The target was a two-component system response regulator from Nocardioides, and the sequence shown may be only one domain of it. Proteins of this family typically switch bacterial behavior in response to signals passed on by partner kinases.

Target sequence: MRAPVLLVGYDAAGVRRTRDDFISGGLTNPVLACEDGHEAVAYVLGRAPYAERADHPLPVVLVTALRLPLGSAEEVLRVLRADAGLRRLPVVVTGGDPGDEEIAALHRHGATYLSGHVAARALLDVVRGLNLPWALERPESEG

The binder was a 72-residue miniprotein, with a long first helix followed by a four-stranded sheet.

Starting binder sequence: MSEEAEKAFRNRVYRILELLKKEFPSLRIVKERREGDDRLMFILADDKGVLYLMQFYNKNGLFMSFIFDLDQ

A model of the two together, with the target as the first chain:
Amino acid sequence: MRAPVLLVGYDAAGVRRTRDDFISGGLTNPVLACEDGHEAVAYVLGRAPYAERADHPLPVVLVTALRLPLGSAEEVLRVLRADAGLRRLPVVVTGGDPGDEEIAALHRHGATYLSGHVAARALLDVVRGLNLPWALERPESEG
Amino acid sequence: MSEEAEKAFRNRVYRILELLKKEFPSLRIVKERREGDDRLMFILADDKGVLYLMQFYNKNGLFMSFIFDLDQ
Repeated sequence: MRAPVLLVGYDAAGVRRTRDDFISGGLTNPVLACEDGHEAVAYVLGRAPYAERADHPLPVVLVTALRLPLGSAEEVLRVLRADAGLRRLPVVVTGGDPGDEEIAALHRHGATYLSGHVAARALLDVVRGLNLPWALERPESEG
Repeated sequence: MSEEAEKAFRNRVYRILELLKKEFPSLRIVKERREGDDRLMFILADDKGVLYLMQFYNKNGLFMSFIFDLDQ
């Protein structure tokens, strides 16, 4: 199985919309879903029922709603960032209408925030790091 | 984007940076770049010399912000 995109806190319609957007955008990664933050933690840590990695591969990116029915996006992030094998997993947090302090906290945990629905192009931008060429330019700054 | 919306976007970006710097007081902006009215980019450095890329977009009603560790 190719590495999936793991959606957390999306209802069935939201998952279906994401899959449809991926097809339209040419993404072939499977889209898997967890209902809440506790299930997401079990998945990424490989706890039952997710103990068999061949059946439950680690995702290439985890996409979570900011507001979860159980657990929280920050709880999922803290678990990931504390684990040496998972600390670099890209995380995108969506929606929820956060204040600026909430966005800053997400950045502290190394997560990307999107204000609306996750689109295939936005995920590609996050995974690819589109502005690396600018970041690698010579150190002379423009004032 | 309207002049008022552009100002609000910029103010939000700098407020988020100030809040982040409260958590990491040694964090400093090494480079910043403004592209049009809807995109701001920053290179940040911590006290260990680790470099980070931050970007903020506000396009078509979508606000996006991310941080990327350049030492990886």

The site posed a mixed chemical problem. Along one side ran a target helix with an acidic start, Asp100 and Glu101, followed by a greasy patch at Ile103 and Ala104 and then by the basic or polar His107 and Arg108. Beside it lay a target strand, Thr112 to Leu114, whose backbone could pair with a strand of the binder. At the far end stood target Trp134, a broad aromatic surface next to Ala135. A binder therefore had to satisfy charge, feed hydrogen bonds to an exposed strand edge and cover nonpolar surface, all at once. The starting design set its first helix against the target helix, its fourth strand against the target strand, and its second and third strands near Trp134. Structures and effects alike were computed, by modelling each complex and judging its interface, and nothing was measured. Each mutant was compared with the incumbent, the best design up to that point.

The first substitution was R12E, in the binder's first helix. For this mutant, binding to the target probably deteriorated, and the starting design remained the incumbent. Binder Arg12 had formed a salt bridge with target Asp100, and its side chain had hydrogen-bonded to the backbone of target Pro98. With Glu12 the model gave no trustworthy placement of the side chain. The likely reason is charge: an acid cannot pair with the acidic Asp100 and would tend to be repelled by it.

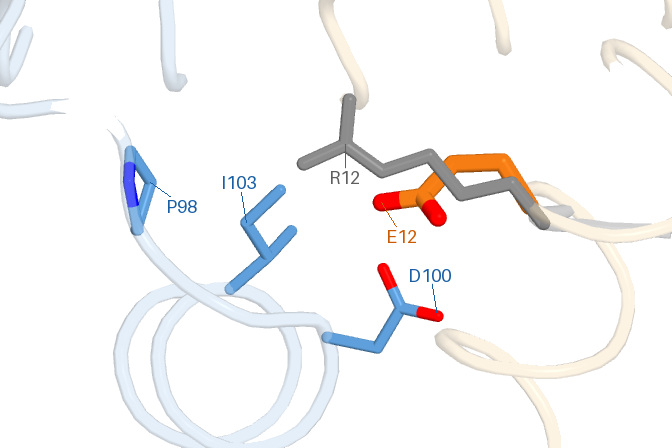
R12E, laid onto the earlier design's pose, with the old side chain in gray, the new one in orange and target Pro98, Asp100 and Ile103 in blue. Throughout, dashed lines are the polar contacts of just the one model drawn; the text counts only contacts that most of the models share.

Next came Q55I, in the binder's third strand. The change was predicted to be neutral for binding, so the incumbent stood. Binder Gln55 had only grazed target Asn131, and Ile55 made no lasting contact with the target at all. Elsewhere, binder Leu70 lost its contact with target Ala135. A side chain that contributed so little could probably be exchanged at little cost.

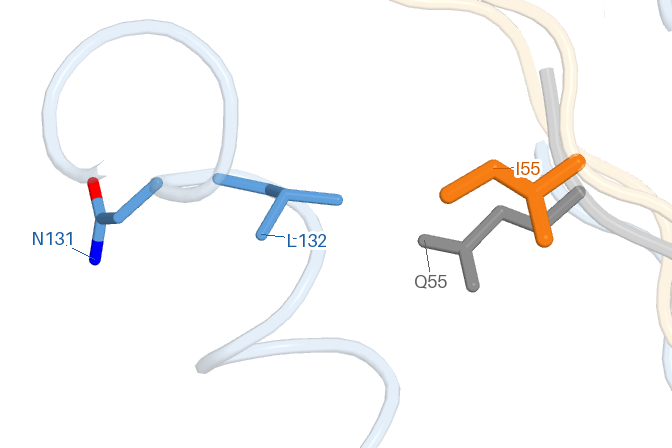
Q55I in the third strand, near target Asn131 and Leu132.

L62T altered the start of the binder's fourth strand. This mutant showed essentially unchanged binding in the predictions and was not carried forward. Binder Leu62 had brushed target Ser115 and Gly116, and Thr62 still brushed Ser115. Around it, binder Phe56 gained contact with target His107 and the backbone of binder Gly61 a hydrogen bond to target Ser115, while binder Leu70 again left target Ala135. These gains and losses may roughly have cancelled.

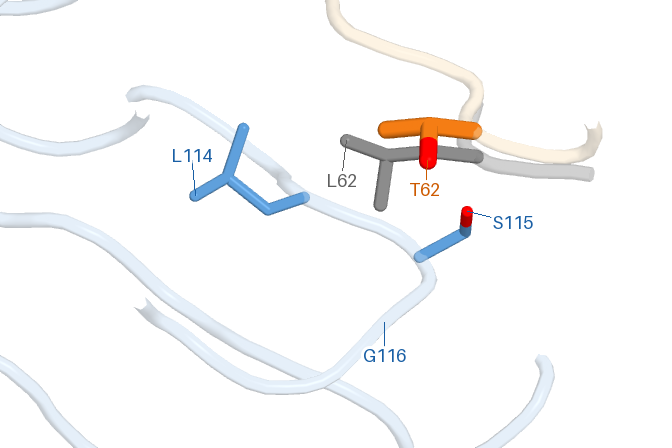
L62T in the fourth strand, near target Leu114, Ser115 and Gly116.

The double mutant R12A/L62I returned to both the helix and the fourth strand. Its annotation would read: predicted to be strongly affinity-reducing. The incumbent was kept. Ala12 could offer neither the salt bridge to target Asp100 nor the side-chain hydrogen bond to the backbone of target Pro98, and neither new side chain was placed with confidence. Loss of the arginine's charge is a plausible cause, but the two substitutions were made together and their shares cannot be separated.

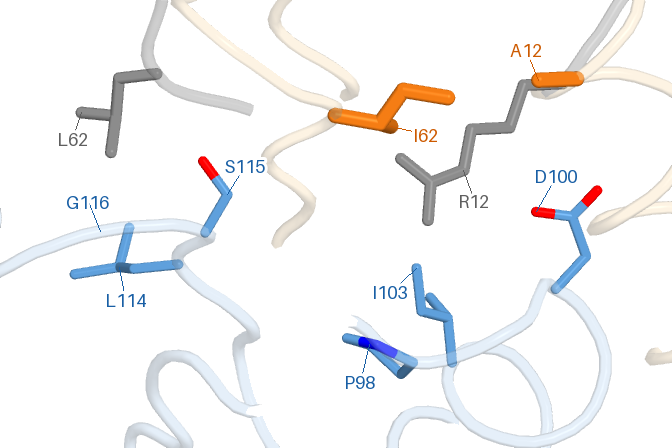
R12A/L62I, laid onto the earlier design's pose, with target Pro98, Asp100, Ile103, Leu114, Ser115 and Gly116.

F24D changed the loop just after the first helix. It was flagged as a possible affinity gain, and it became the new incumbent. Binder Phe24 had rested against target Arg108, whereas Asp24 kept no steady contact with the target. The contacts therefore do not explain the improvement. Aspartate does carry the charge opposite to arginine's, but no salt bridge was seen.

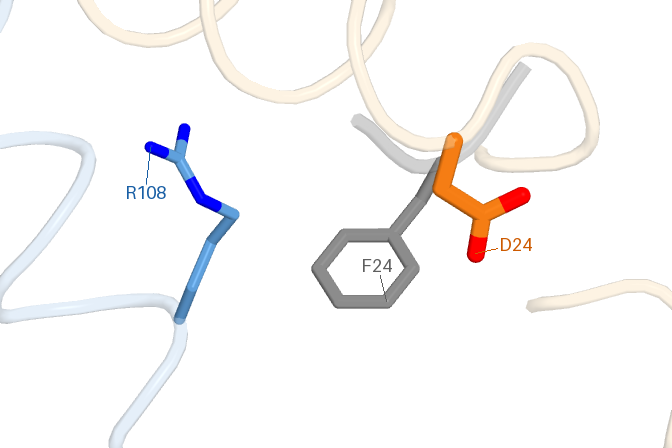
F24D in the loop after the first helix, near target Arg108.

On that background, F66Y was tried in the middle of the binder's fourth strand. For this mutant, binding probably deteriorated, and the F24D design remained the incumbent. Binder Phe66 lay against target Thr112, Gly129 and Leu130. Tyr66 kept all three contacts and added a side-chain hydrogen bond to the backbone of Gly129. An extra hydrogen bond would normally be welcome, so the listed contacts leave this loss unexplained.

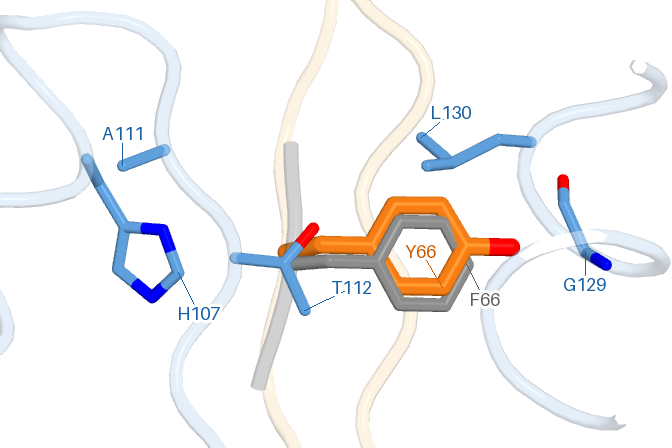
F66Y in the fourth strand, with target His107, Ala111, Thr112, Gly129 and Leu130.

S65Y changed the neighboring residue. The substitution was predicted to hurt binding badly, and it was dropped. The side chain of binder Ser65 had hydrogen-bonded to target His107, while its backbone paired with that of target Tyr113. With Tyr65 the model no longer settled on a reliable arrangement. Tyrosine also has a hydroxyl, so bulk is the likelier problem: a large ring probably did not fit where the strands lay close together.

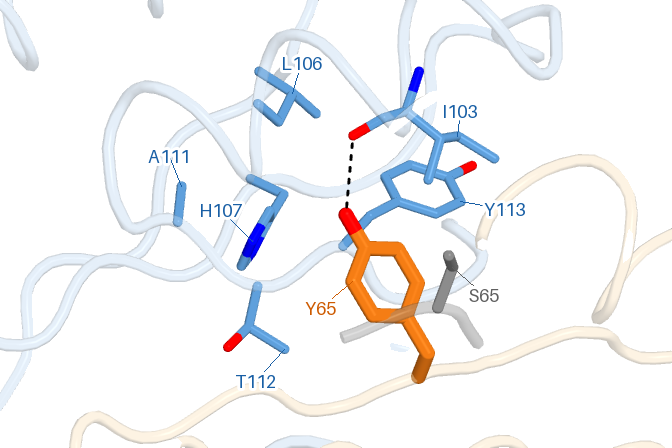
S65Y in the fourth strand, with target Ile103, Leu106, His107, Ala111, Thr112 and Tyr113.

L19Y/E23H changed two residues on the binder's first helix. This mutant showed better predicted binding and became the incumbent. Binder Leu19 had touched target Asp100, Glu101 and Ala104; Tyr19 kept the two acids but gave up Ala104. Position 23 stayed against target Arg108 after glutamate became histidine, and binder Leu20 lost its contact with target His107. Tyrosine's polar hydroxyl may suit the acidic neighborhood better than leucine does, but the pair was tested only together.

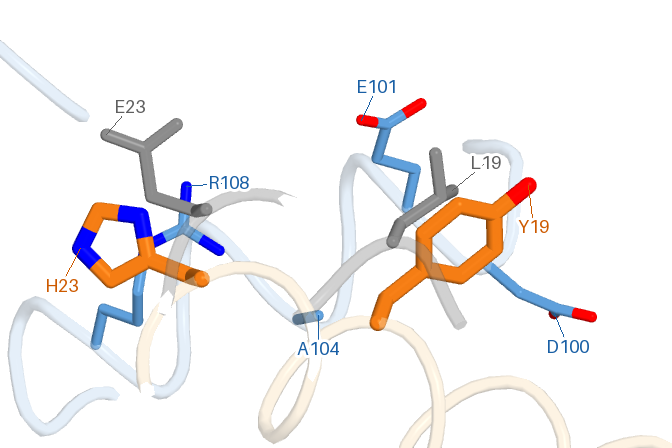
L19Y/E23H on the first helix, with target Asp100, Glu101, Ala104 and Arg108.

I67Y placed an aromatic ring near the end of the fourth strand. Its annotation would be affinity-reducing, as a prediction, and the incumbent was retained. Binder Ile67 had covered target His107 and Gly110, but Tyr67 held only His107. New contacts appeared elsewhere, from binder Arg12 to target Asp100, Phe56 to His107 and Met64 to Ala122, without making up the deficit. The larger, more polar side chain was probably a poorer match for the space beside Gly110.

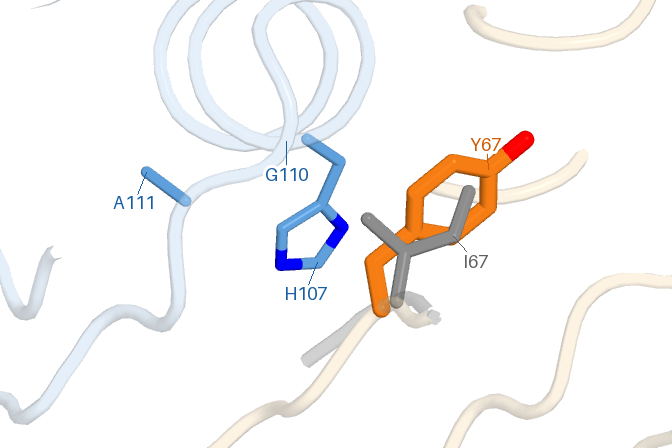
I67Y in the fourth strand, with target His107, Gly110 and Ala111.

R15F removed a charge from the first helix. It was flagged as a possible affinity loss, and a large one, so it was rejected. Binder Arg15 had both lain against target Asp100 and formed a salt bridge with it. Phe15 was not placed with any confidence. A neutral ring cannot replace a positive charge beside an acid, which probably accounts for much of the damage.

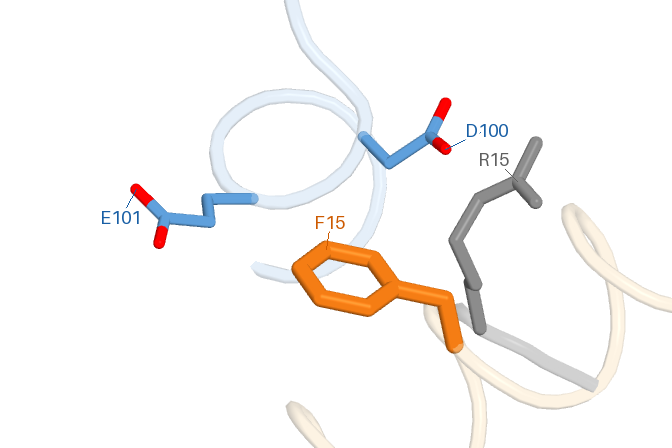
R15F on the first helix, with target Asp100 and Glu101.

M54F/L62K joined a third-strand substitution to one in the fourth. For the pair, binding probably deteriorated, and the incumbent stayed. Phe54 kept methionine's contact with target His107, and Lys62, like Leu62, only skimmed the target. Binder Arg12 gained contact with target Asp100 and a side-chain hydrogen bond to the backbone of Pro98. Against that, binder Phe66, Phe68 and Leu70 lost target Leu130, Leu132 and Ala135 respectively. This lost nonpolar contact may explain the decline, though neither substitution can be blamed alone.

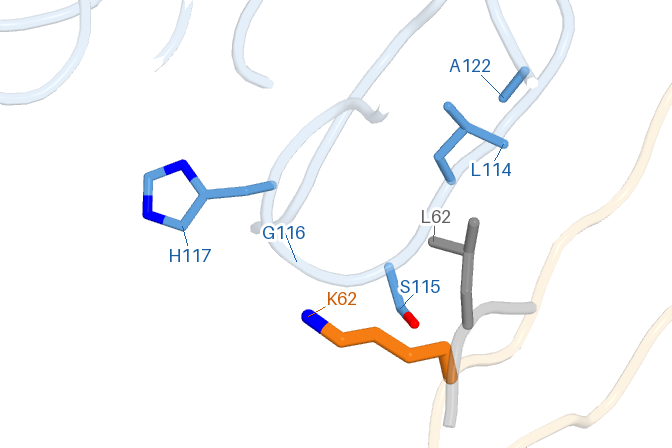
The L62K part of M54F/L62K, with target Leu114, Ser115, Gly116, His117 and Ala122.

I43K put a charge into the binder's second strand. The change was predicted to be neutral for binding, and the incumbent was unaltered. Binder Ile43 had covered target Trp134 and Ala135; Lys43 merely touched target Glu137. Binder Phe68 and Leu70 also lost target Leu132 and Ala135. An attraction between lysine and the acidic Glu137 may have offset some of this.

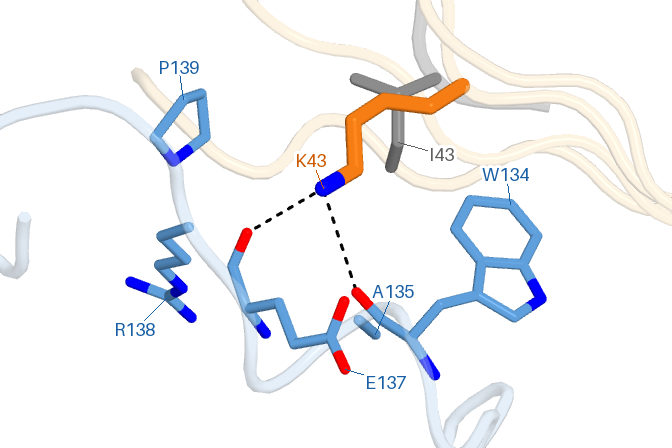
I43K in the second strand, with target Trp134, Ala135, Glu137, Arg138 and Pro139.

H23Y revisited the first helix. This mutant showed about the same predicted binding as the incumbent, which was kept. His23 had met target Arg108 alone, while Tyr23 reached Ala104, Ala105 and Arg108. Binder Arg12 and Leu20 also gained target Asp100 and His107. More contact brought no visible benefit; both rings apparently suited the place beside Arg108.

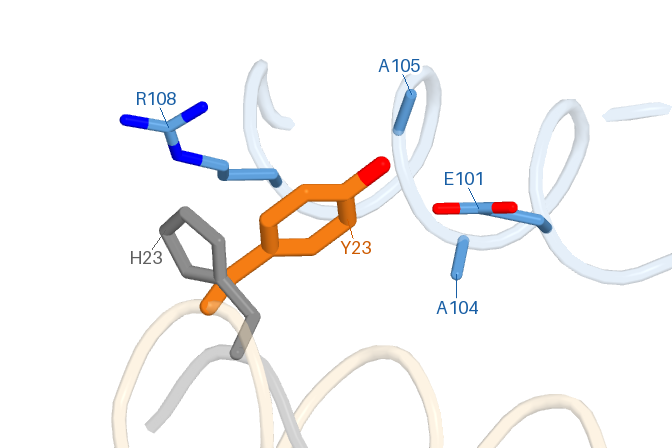
H23Y on the first helix, with target Glu101, Ala104, Ala105 and Arg108.

M64D introduced an acid into the fourth strand. Its annotation would be affinity-enhancing, again as a prediction, and it became the incumbent. Asp64 kept methionine's contact with target Leu114 and added a side-chain hydrogen bond to the backbone of Ser115. Binder Arg12 regained its hydrogen bond to the backbone of Pro98 and its contact with Asp100. Binder Phe66 exchanged Leu130 for Leu114, and Phe68 left Leu132. The new polar group by the strand's backbone probably helped.

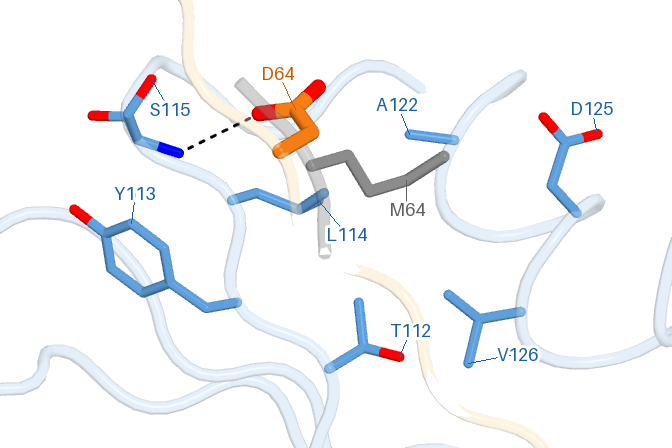
M64D in the fourth strand, with target Thr112, Tyr113, Leu114, Ser115, Ala122, Asp125 and Val126.

F66Y was then repeated on this new background. This time it was flagged as a possible no-op for affinity, and the incumbent remained. Phenylalanine and tyrosine made the same contacts, with target Thr112, Leu114 and Val126. The added hydroxyl gained no listed partner, which fits a neutral result. The earlier loss thus seems to have depended on the surroundings.

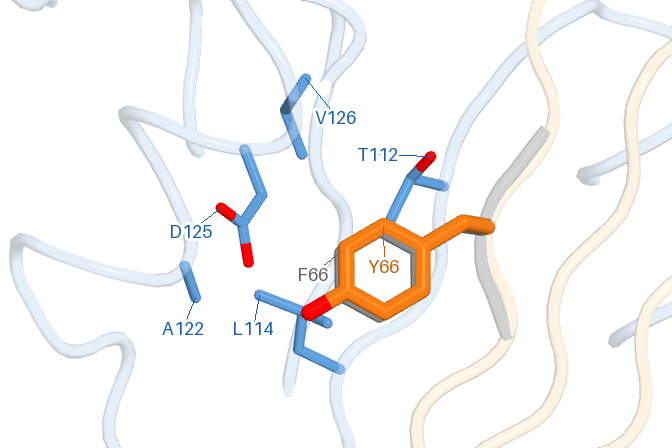
F66Y on the later background, with target Thr112, Leu114, Ala122, Asp125 and Val126.

E32M exchanged an acid for a greasy side chain in the first strand. For this mutant, binding probably deteriorated, and the incumbent was kept. Both Glu32 and Met32 only grazed target Trp134, so the contacts do not account for the drop.

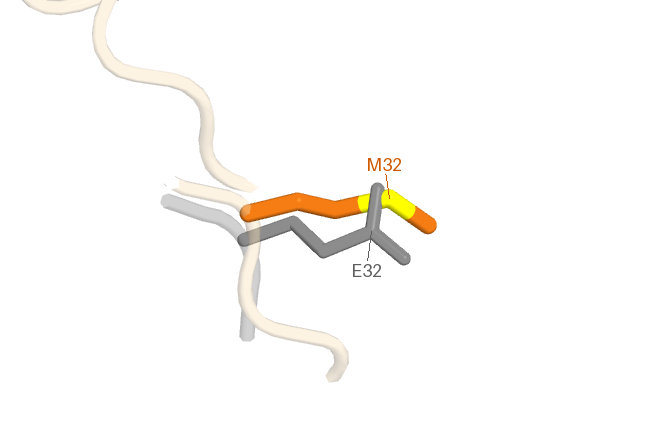
E32M in the first strand, where no target residue is close enough to be drawn.

R39E/D64P paired a charge reversal in the second strand with a proline in the fourth. The combination was predicted to hurt binding severely, and it was discarded. Arg39 had barely met target Asn131, whereas Asp64 had touched Leu114 and hydrogen-bonded to the backbone of Ser115. Neither replacement was placed reliably. Proline lacks the carboxylate that made that bond, a probable contributor, but the two effects were not separated.

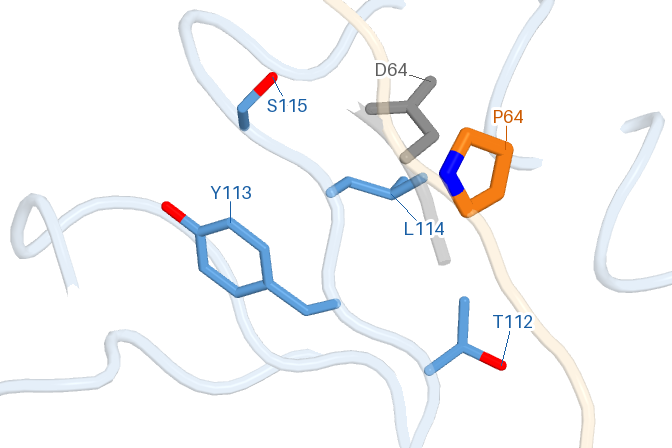
The D64P part of R39E/D64P, with target Thr112, Tyr113, Leu114 and Ser115.

F42W enlarged an aromatic ring in the second strand. This mutant showed unchanged binding by prediction, and the incumbent stood. Phe42 and Trp42 alike only brushed target Trp134, so the extra size apparently found little new surface.

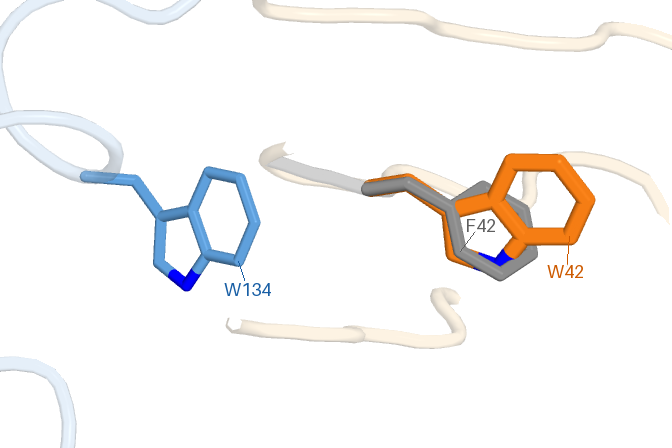
F42W in the second strand, near target Trp134.

The best design overall was therefore the one carrying L19Y, E23H, F24D and M64D, predicted to be far better than the starting binder. Whether it truly binds remains unknown.

Final binder sequence: MSEEAEKAFRNRVYRILEYLKKHDPSLRIVKERREGDDRLMFILADDKGVLYLMQFYNKNGLFDSFIFDLDQ

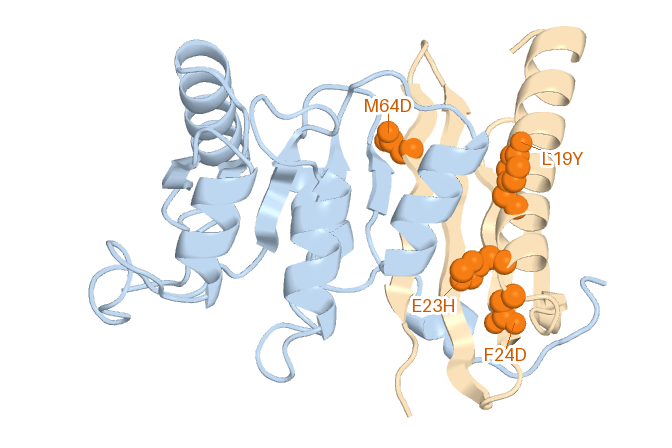
The whole final complex, target in pale blue and binder in pale orange, with the side chains that differ from the start as orange spheres.

What the predictions favored for this target was a positively charged helix face against Asp100. Binder positions 12 and 15 called for arginine: an acid at 12 and a phenylalanine at 15 were both costly, and alanine at 12 failed in company with a second change. Farther along the helix, tyrosine at 19 with histidine at 23 was favored as a pair, and tyrosine served equally well at 23. Aspartate was preferred to phenylalanine at 24, for reasons the contacts do not show.

The fourth strand carried the other half of the interface. Position 65 needed a small side chain, with serine favored over tyrosine. Position 64 favored aspartate, which could bond to the backbone of Ser115; proline there was doubtful, having been tested only alongside R39E. Position 66 suited phenylalanine, with tyrosine tolerated only on the later background, and 67 favored isoleucine over tyrosine. Near Trp134 the demands were looser: isoleucine or lysine at 43 and phenylalanine or tryptophan at 42 were predicted to be about equal, although methionine in place of glutamate at 32 was disfavored. The predictions thus advise against removing positive charge opposite Asp100, crowding the paired strands with bulk, or assuming that more contacts mean tighter binding.